The target was a DUF1311 domain-containing protein from the bacterium *Dyella choica*; the chain shown may be only one domain of it. The site considered here was built from helices. Leucines (Leu43, Leu57, Leu65, Leu84, Leu88) gave it greasy patches, Arg73, Arg81, Lys47 and Lys85 gave it positive charge, and Glu44, Asp54 and Glu113 gave it negative charge. Tyr61, Gln77 and Gln80 added polar groups.

Target sequence: MFRKSSLVFSATLCIAAFTASAQESAQFSKCLDQAAGASGKMLECHKTEVGRWDPRLNAAYQTLLHRYKDKQRAQLQQEQRAWLKHHLSETHRLAAQPEDIGDAAFLQSESFELDDLITRTLALEKLVNQK

The binder was a 78-residue miniprotein whose second and third helices were joined by a very acidic loop. The model could not place the starting design on the target with any confidence, so its contacts were unknown.

Starting design: SKEEIKEIIAEIMELIAKVRKDPSEENIDELEEYVDEKGWKFIDEEEEDDDDDDDLIDILLYLAVFAYRFIRYAKFKQ

The two are predicted to dock like this:
Amino acid sequence: MFRKSSLVFSATLCIAAFTASAQESAQFSKCLDQAAGASGKMLECHKTEVGRWDPRLNAAYQTLLHRYKDKQRAQLQQEQRAWLKHHLSETHRLAAQPEDIGDAAFLQSESFELDDLITRTLALEKLVNQK
Amino acid sequence: SKEEIKEIIAEIMELIAKVRKDPSEENIDELEEYVDEKGWKFIDEEEEDDDDDDDLIDILLYLAVFAYRFIRYAKFKQ
């Protein structure tokens, strides 16, 4: 008559844990809206938002640095320098891309810079708030 | 060494000041070439040095971040 097919689904959904890189401030969003796509104004928006997050990162790092002792403190310092190495290297690589018009590579570099900074800040702040 | 790190920090600061006074392509390239060569020199080696050098290496690395942001902005349109 007709078939009844029961397919066994063993699809394990591997959800990549992305930290919330969309945690830019409302001020940043308004700044970009006012820039209306003007690259120079968008640059100023990014600079301002980076300036907002830099002190948060430093504060979280210093809190953990003073809290941690011995090996845990040394590991924190090593991880922070490893993060900074990657942060600098990737920002430079994206800005130096020869394939795109300078504006496109520049904007990619700025987007990575801000997203990477926010991600690291939130990761450290999570540790600050844990026991 | 501590003296070498201090010299690099001072030179990067001087090159930044030079670009601020005269944002010519030549001066921007000079700053970029120096930061590319010297700003990253100690990123992989600091773990073998004295603890005193750790503070200076951290200062140099953060200065390199500032210098790179400054270079990007100057190249975009100054």
């Amino acid at each position: 008559m007709f078939r009844k097919s029961s397919l066994v689904f063993s699809a394990t959904l591997c959800i990549a844990a992305f930290t919330a890189s969309a945690q830019e401030s409302a001020q940043f969003s308004k700044c970009l809206d006012q820039a209306a796509g003007a690259s120079g104004k968008m640059l100023e928006c990014h600079k301002t938002e980076v300036g907002r997050w830099d002190p948060r990162l430093n504060a979280a790092y210093q809190t953990l640095l003073h809290r941690y002792k011995d090996k845990q403190r040394a590991q924190l310092q090593q991880e922070q320098r490893a993060w900074l190495k990657h942060h600098l290297s990737e920002t430079h690589r994206l800005a130096a891309q020869p394939e795109d018009i300078g504006d496109a590579a520049f904007l990619q570099s700025e987007s990575f810079e801000l997203d990477d900074l926010i991600t690291r800040t939130l990761a450290l702040e999570k540790l600050v708030n844990q026991k | 060494s501590k003296e070498e790190i201090k010299e690099i920090i001072a030179e990067i600061m001087e090159l930044i000041a030079k670009v601020r006074k005269d944002p010519s392509e030549e001066n921007i390239d000079e700053l970029e070439e120096y930061v590319d060569e010297k700003g990253w020199k100690f990123i992989d080696e600091e773990e073998e040095d004295d603890d005193d050098d750790d503070d200076l290496i951290d200062i140099l690395l953060y200065l390199a971040v500032f210098a790179y942001r400054f270079i990007r902005y100057a190249k975009f349109k100054q």

Every structure and every outcome below was computed by a structure prediction model; no binding was measured. Each mutant was compared with the working design, meaning the best predicted so far.

## Mutant 1: R72G

With R72G, the overall complex was predicted to be more loosely bound. Arg72 sat in the binder's third helix, and the swap replaced a long, positively charged side chain with a single hydrogen. Neither version was placed reliably, so contacts could not explain the result. The working design kept Arg72.

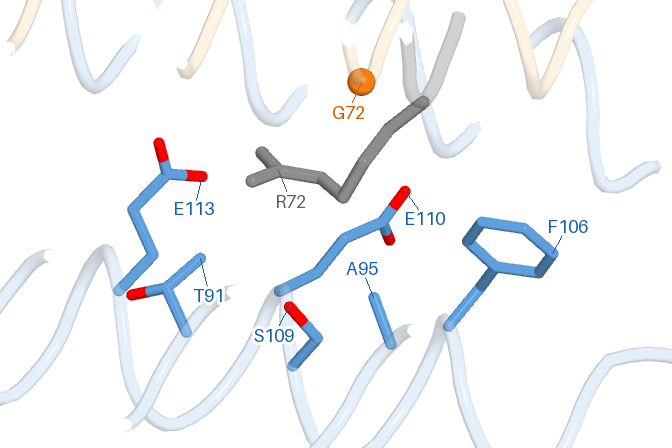
R72G, with the old side chain in gray, the new residue in orange and target residues Thr91, Ala95, Phe106, Ser109, Glu110 and Glu113 in blue. Throughout, dashed lines are the polar contacts of just the one model drawn; a bond that most other predictions lack is treated as absent in the text.

## Mutant 2: A64V

The A64V mutant was predicted to keep about the same affinity as the working design. Position 64 also lay in helix 3, and valine only added a little greasy bulk there. So small a change may simply have mattered little, though without a dependable pose this was a guess. Ala64 was retained.

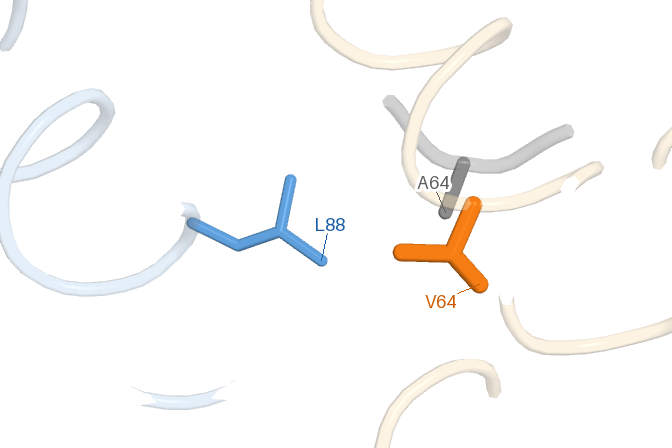
A64V, drawn with target residue Leu88.

## Mutant 3: W40T/D54L/L61S/R72G

In silico, W40T/D54L/L61S/R72G lowered the expected affinity for the target. The first swap took a large aromatic out of helix 2. The other three fell in helix 3, exchanging an acid for a leucine, a leucine for a small polar serine, and an arginine for glycine. With four changes at once and no trustworthy pose on either side, the loss could not be assigned to any of them. None was carried forward.

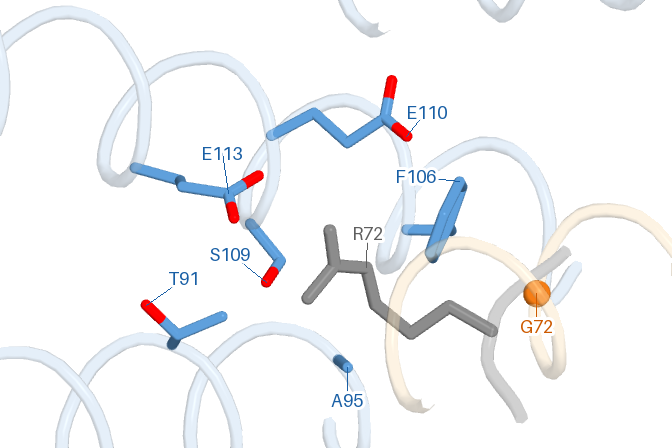
R72G within the four-swap mutant, drawn with target residues Thr91, Ala95, Phe106, Ser109, Glu110 and Glu113.

## Mutant 4: I43F/F76V

When I43F/F76V was applied, contact with the target was expected to weaken. Helix 2 gained an aromatic ring at position 43, while helix 3 lost one near its end at position 76. The model still gave no firm placement, so the contacts were silent on which swap did the harm. Ile43 and Phe76 stayed.

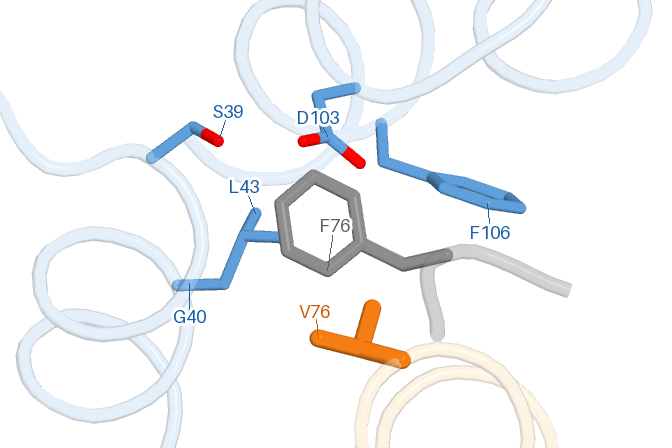
F76V from the double mutant, drawn with target residues Ser39, Gly40, Leu43, Asp103 and Phe106.

## Mutant 5: E46V/D54L/V65L/Y73W

With E46V/D54L/V65L/Y73W, the overall complex was predicted to be more tightly bound, and a readable interface appeared. In helix 3, Leu54 lay against the target's Arg81, Leu65 against Leu84 and Leu88, and Trp73 against Leu43, Glu44 and Lys47. Val46, in the loop, only grazed Lys85. The added greasy and aromatic surface probably suited the target's leucines, but the four swaps were not separated. All four entered the working design.

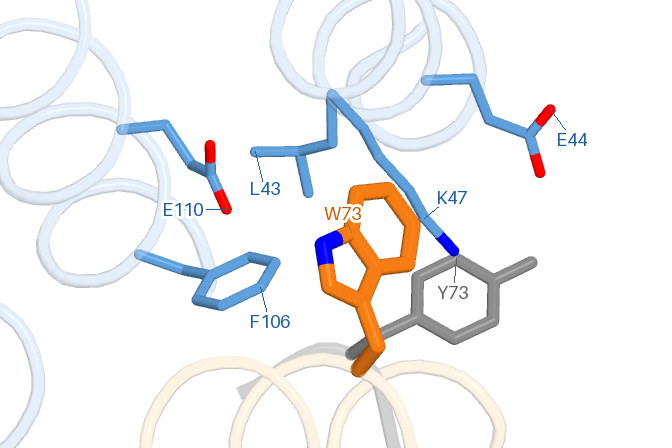
Y73W from the four-swap mutant, drawn with target residues Leu43, Glu44, Lys47, Phe106 and Glu110.

## Mutant 6: R69L

The R69L mutant was predicted to lose a great deal of affinity. In the working design, Arg69 of helix 3 formed salt bridges with the target's Asp54 and Glu113. Leucine carries no charge and could not replace them, which probably explains why the confident placement vanished. As the only swap made, it pointed directly at Arg69, which was kept.

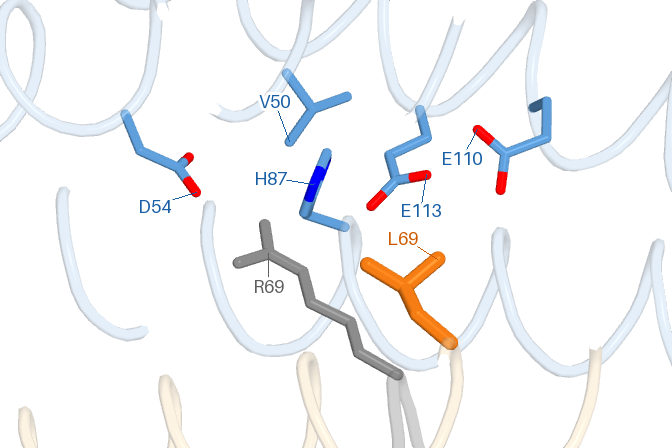
R69L, drawn with target residues Val50, Asp54, His87, Glu110 and Glu113.

## Mutant 7: L61R

In silico, L61R lowered the expected affinity sharply. Leu61 had rested on the target's Arg81 and Leu84 from helix 3. The swap brought a positive charge towards a surface that already held Arg81, and repulsion between like charges was the likeliest reason that no reliable pose remained. Leu61 stayed in the working design.

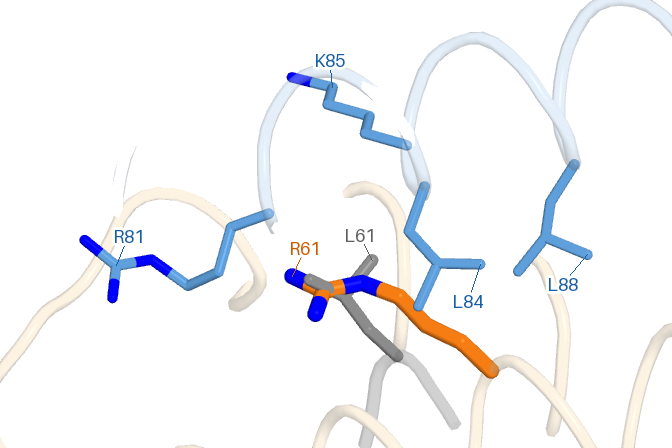
L61R, drawn with target residues Arg81, Leu84, Lys85 and Leu88.

## Mutant 8: R72L/F76I

When R72L/F76I was applied, contact with the target was expected to weaken severely. Arg72 had bridged to Glu110 and Glu113 while lying along Ala95 and Phe106; Phe76 had covered Gly40, Leu43, Asp103 and Phe106. Leucine could not form the ion pairs and isoleucine had no ring, so either swap may have contributed to the loss of a firm pose. Both original residues remained.

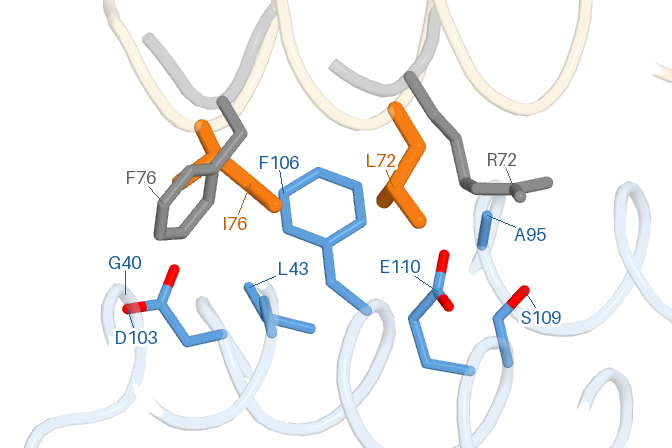
R72L/F76I, drawn with target residues Gly40, Leu43, Ala95, Asp103, Phe106, Ser109 and Glu110.

## Mutant 9: E32L

With E32L, the overall complex was predicted to be more loosely bound. Glu32, in helix 2, had made only a glancing contact with the target's His92, and the mutant lacked a dependable placement. Losing so slight a contact did not fully explain the result. Glu32 was retained.

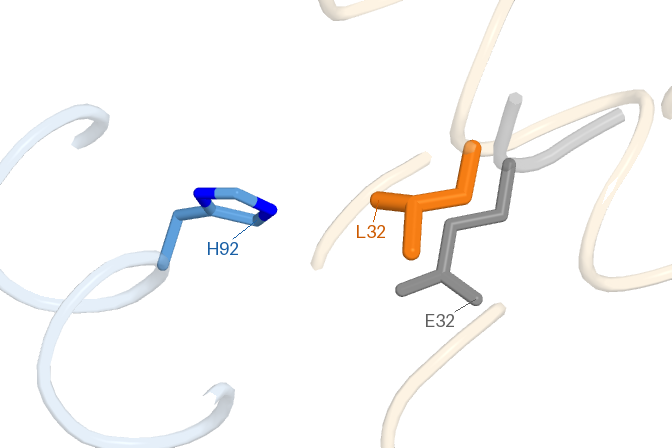
E32L, drawn with target residue His92.

## Mutant 10: L61S

The L61S mutant was predicted to gain affinity for the target. Ser61 touched Arg81 and Leu84 only lightly, where Leu61 had packed against them. Elsewhere, Asp55 gained a salt bridge with Arg73 and a hydrogen bond to Gln77, and Asp58 gained a hydrogen bond to Tyr61. In exchange, Asp58 lost its salt bridge with Arg81, Trp40 left Ser89 and Tyr62 left Leu84. The smaller serine may have let the neighboring acids find better partners. Ser61 joined the working design.

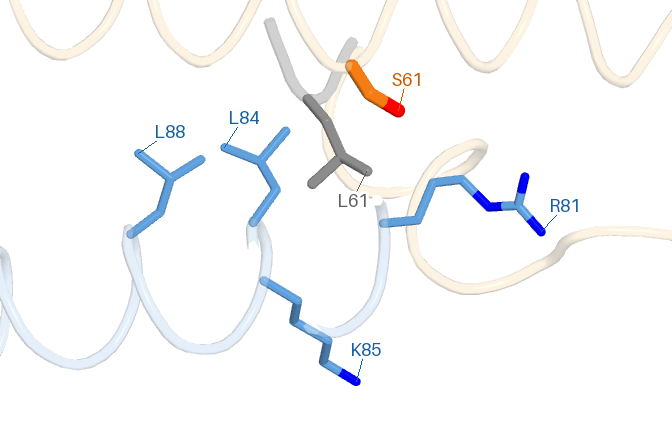
L61S, drawn with target residues Arg81, Leu84, Lys85 and Leu88.

## Mutant 11: I43W/A64L

In silico, I43W/A64L raised the expected affinity for the target. Ile43 had only brushed Arg81, whereas Trp43 spread over Lys85 and Leu88, and its backbone hydrogen-bonded to Lys85. Leu64 made a faint contact with Leu88 where Ala64 had made none that lasted. Trp40 returned to Ser89, Tyr62 to Leu84, and Leu54 reached Ala74. The broad indole probably gained the most surface, but the pair was not tested apart. Both swaps were carried forward.

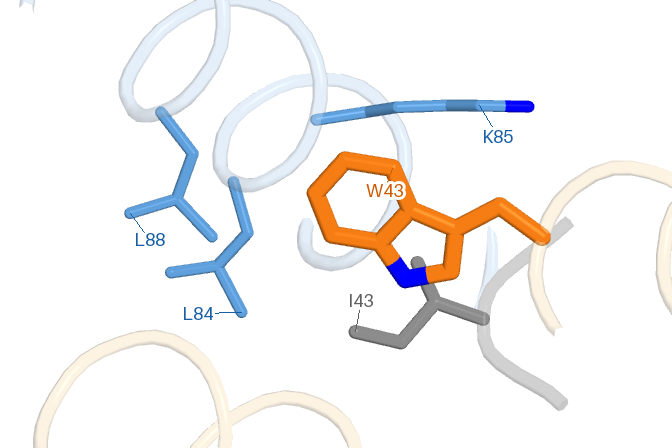
I43W from the double mutant, drawn with target residues Leu84, Lys85 and Leu88.

## Mutant 12: D58Y/L65M

When D58Y/L65M was applied, contact with the target was expected to weaken severely. Asp58 had hydrogen-bonded to Tyr61 and Gln77 and lain against both, while Leu65 had covered Leu84 and Leu88. Tyrosine is far bulkier than aspartate and carries no charge, so it may have fitted poorly, but the methionine could not be excluded as a cause. The working design was unchanged.

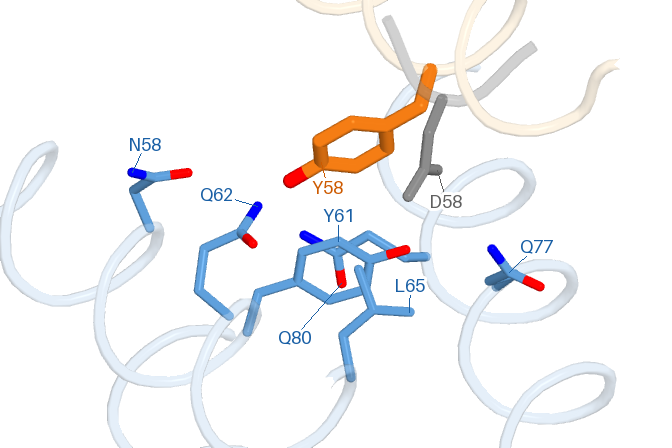
D58Y from the double mutant, drawn with target residues Asn58, Tyr61, Gln62, Leu65, Gln77 and Gln80.

## Mutant 13: D58Q/S61Y

With D58Q/S61Y, the overall complex was predicted to be far more loosely bound. Gln58 gave up the contacts with Tyr61 and Gln77 and lay on Leu65 instead. Tyr61 of the binder gained a hydrogen bond to Gln80 and packing against Gln80 and Leu84. Meanwhile Asp55 lost its salt bridge with Arg73, Trp43 left Leu88 and Leu54 left Ala74. The new contacts apparently did not repay these losses, though the two swaps could not be told apart. Neither was kept.

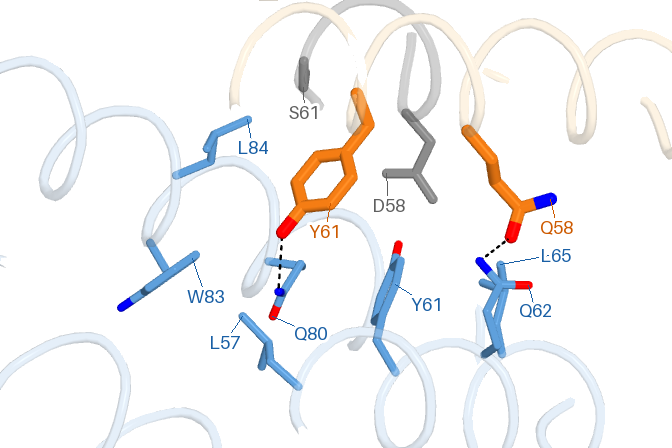
D58Q/S61Y, drawn with target residues Leu57, Tyr61, Gln62, Leu65, Gln80, Trp83 and Leu84.

## Mutant 14: D58N

The D58N mutant was predicted to lose a great deal of affinity. This swap tested position 58 alone. Asparagine is nearly the same size as aspartate and can also hydrogen-bond, yet the firm placement disappeared. The plainest difference was the missing negative charge, which suggested that the charge itself mattered here. Asp58 stayed.

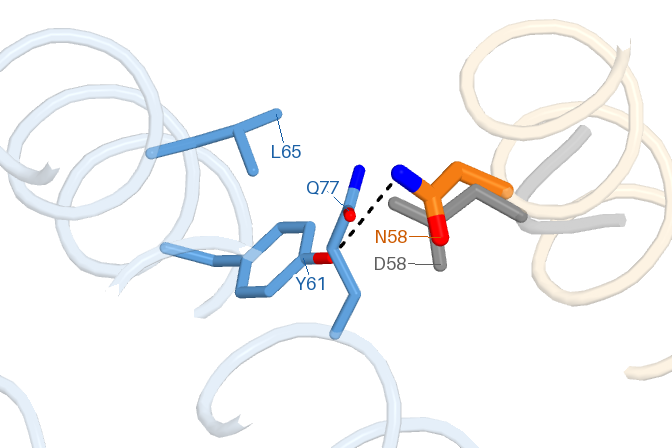
D58N, drawn with target residues Tyr61, Leu65 and Gln77.

## Mutant 15: D55E/D58P/Y62K/R69Y

In silico, D55E/D58P/Y62K/R69Y lowered the expected affinity sharply. All four positions lay in helix 3 and had been working: Asp55 with Arg73 and Gln77, Asp58 with Tyr61 and Gln77, Tyr62 with Tyr61, Gln80 and Leu84, and Arg69 with Asp54 and Glu113. No reliable pose survived. Proline tends to disrupt helices and may have contributed, but the blame could not be divided. All four swaps were dropped.

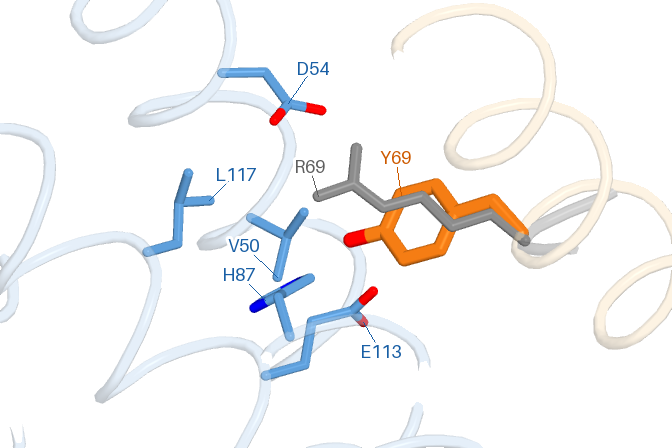
R69Y from the four-swap mutant, laid onto the earlier design's pose, with target residues Val50, Asp54, His87, Glu113 and Leu117.

## Mutant 16: I57L/L63A

When I57L/L63A was applied, contact with the target was expected to strengthen. Leu57 rested on Arg81 just as Ile57 had, and position 63 made no lasting contact before or after. The Trp43 side chain gained a hydrogen bond to the backbone of Arg81, and Tyr62 gained hydrogen bonds to Asn58 and Gln62. Against this, Trp40 left Ser89, Trp43 left Leu88 and Tyr62 left Tyr61. The contacts at the swapped positions did not explain the gain. Both swaps were carried forward.

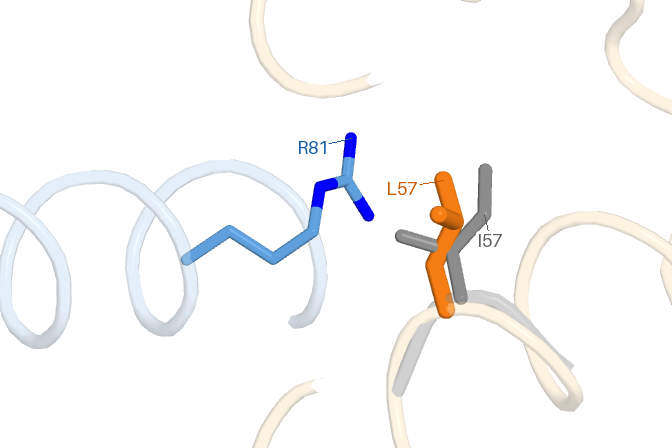
I57L from the double mutant, drawn with target residue Arg81.

## Mutant 17: D49E/R72G

With D49E/R72G, the overall complex was predicted to be more tightly bound. Arg72 had held salt bridges with Glu110 and Glu113, a hydrogen bond to Thr91, and packing against Thr91, Ala95 and Phe106; Gly72 merely skimmed Lys47. Residue 49, in the loop, lacked a lasting contact either way. Trp40 regained Ser89, Trp43 regained Leu88, and Glu48 formed a salt bridge with Arg81, while the hydrogen bonds gained in the previous mutant were lost. The new ion pair may have helped offset the loss of Arg72, but the contacts left much unexplained. Both swaps entered the working design.

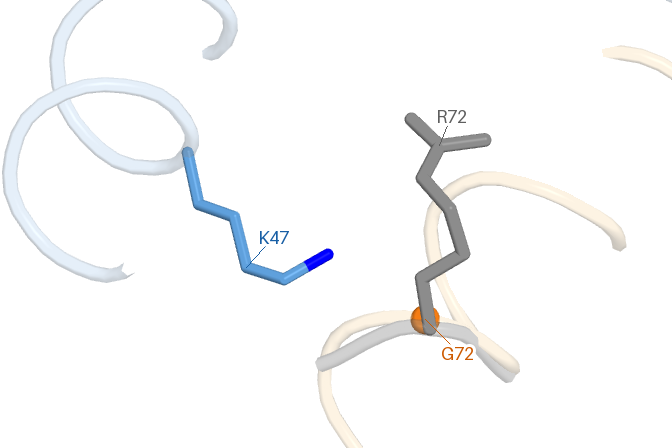
R72G from the double mutant, with the old binder laid onto the new pose and target residue Lys47 shown.

## Mutant 18: D44N/K77E

The D44N/K77E mutant was predicted to lose a great deal of affinity. Asp44, in helix 2, had paired with Lys85 through a salt bridge and a backbone hydrogen bond. Asn44 kept only a hydrogen bond to Lys85, since its neutral side chain could not form the ion pair. That probably hurt, but K77E also reversed a charge, at a position without lasting contact. The working design kept Asp44 and Lys77.

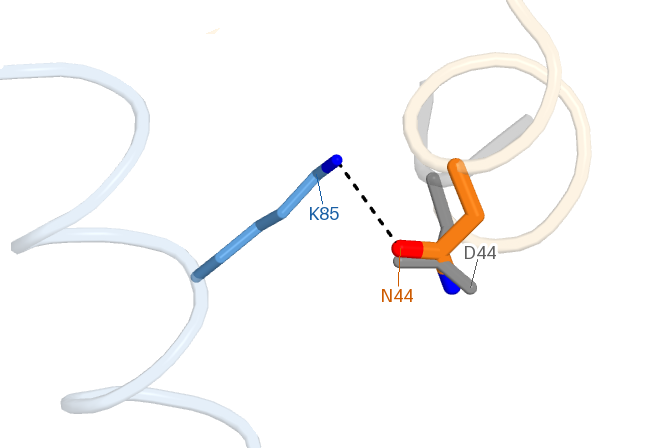
D44N from the double mutant, drawn with target residue Lys85.

## Mutant 19: D55P/D58N/L65R/G72A

In silico, D55P/D58N/L65R/G72A lowered the expected affinity sharply. The mutant gave up Asp55's partners Arg73 and Gln77, Asp58's partners Tyr61 and Gln77, and Leu65's packing on Leu84, and it had no firm placement. D58N alone had been predicted to do similar harm in an earlier working design, so it may have contributed again; the other shares were unclear. None of the four was adopted.

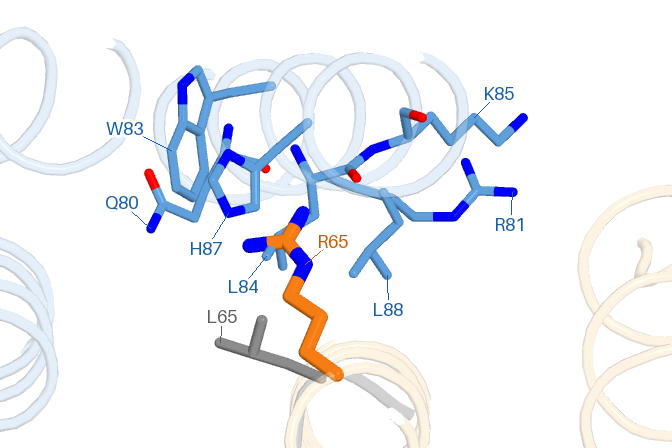
L65R from the four-swap mutant, laid onto the earlier design's pose, with target residues Gln80, Arg81, Trp83, Leu84, Lys85, His87 and Leu88.

## The final design

The best design was therefore the one reached with D49E/R72G. It was predicted to bind far better than the starting design, with a confidently modelled interface.

Final design: SKEEIKEIIAEIMELIAKVRKDPSEENIDELEEYVDEKGWKFWDEVEEEDDDDLDLLDILSYALLFAYRFIGWAKFKQ

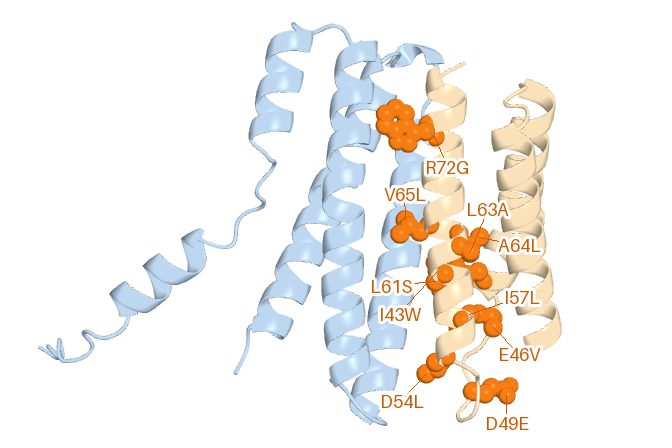
The whole final complex, with the target in pale blue, the binder in pale orange and the side chains that differ from the start as orange spheres.

## What this target wants from a binder

The predictions favored a binder that matched the target's charges and covered its leucines. The clearest evidence concerned two residues of helix 3. Asp58, beside Tyr61 and Gln77, called for an acid: even asparagine alone was predicted to be much worse. Arg69, between Asp54 and Glu113, called for a positive charge, and leucine alone was predicted to fail badly.

Other acids looked useful with less certainty. Asp44 faced Lys85, Asp55 faced Arg73 and Gln77, and Glu48 faced Arg81, but Asp44 and Asp55 were only changed alongside other residues, and Glu48 was never changed.

Large greasy or aromatic side chains seemed to suit positions 40, 43, 65, 73 and 76. There Trp40 and Trp43 covered the Lys85 and Leu88 region, Leu65 met Leu84, and Trp73 and Phe76 lay by Glu44 and Lys47. These preferences came from combined swaps, so they remain tentative.

Position 61 favored a small polar serine over leucine, while arginine, close to the target's Arg81, was strongly disfavored. Position 72 depended on context: glycine was predicted to hurt the starting design but was accepted later, together with D49E.

The predictions advised against neutralizing Asp58 or Arg69 and against placing positive charge beside Arg81. Proline in helix 3 is best treated with caution, since it appeared only in mutants that carried other harmful or untested swaps.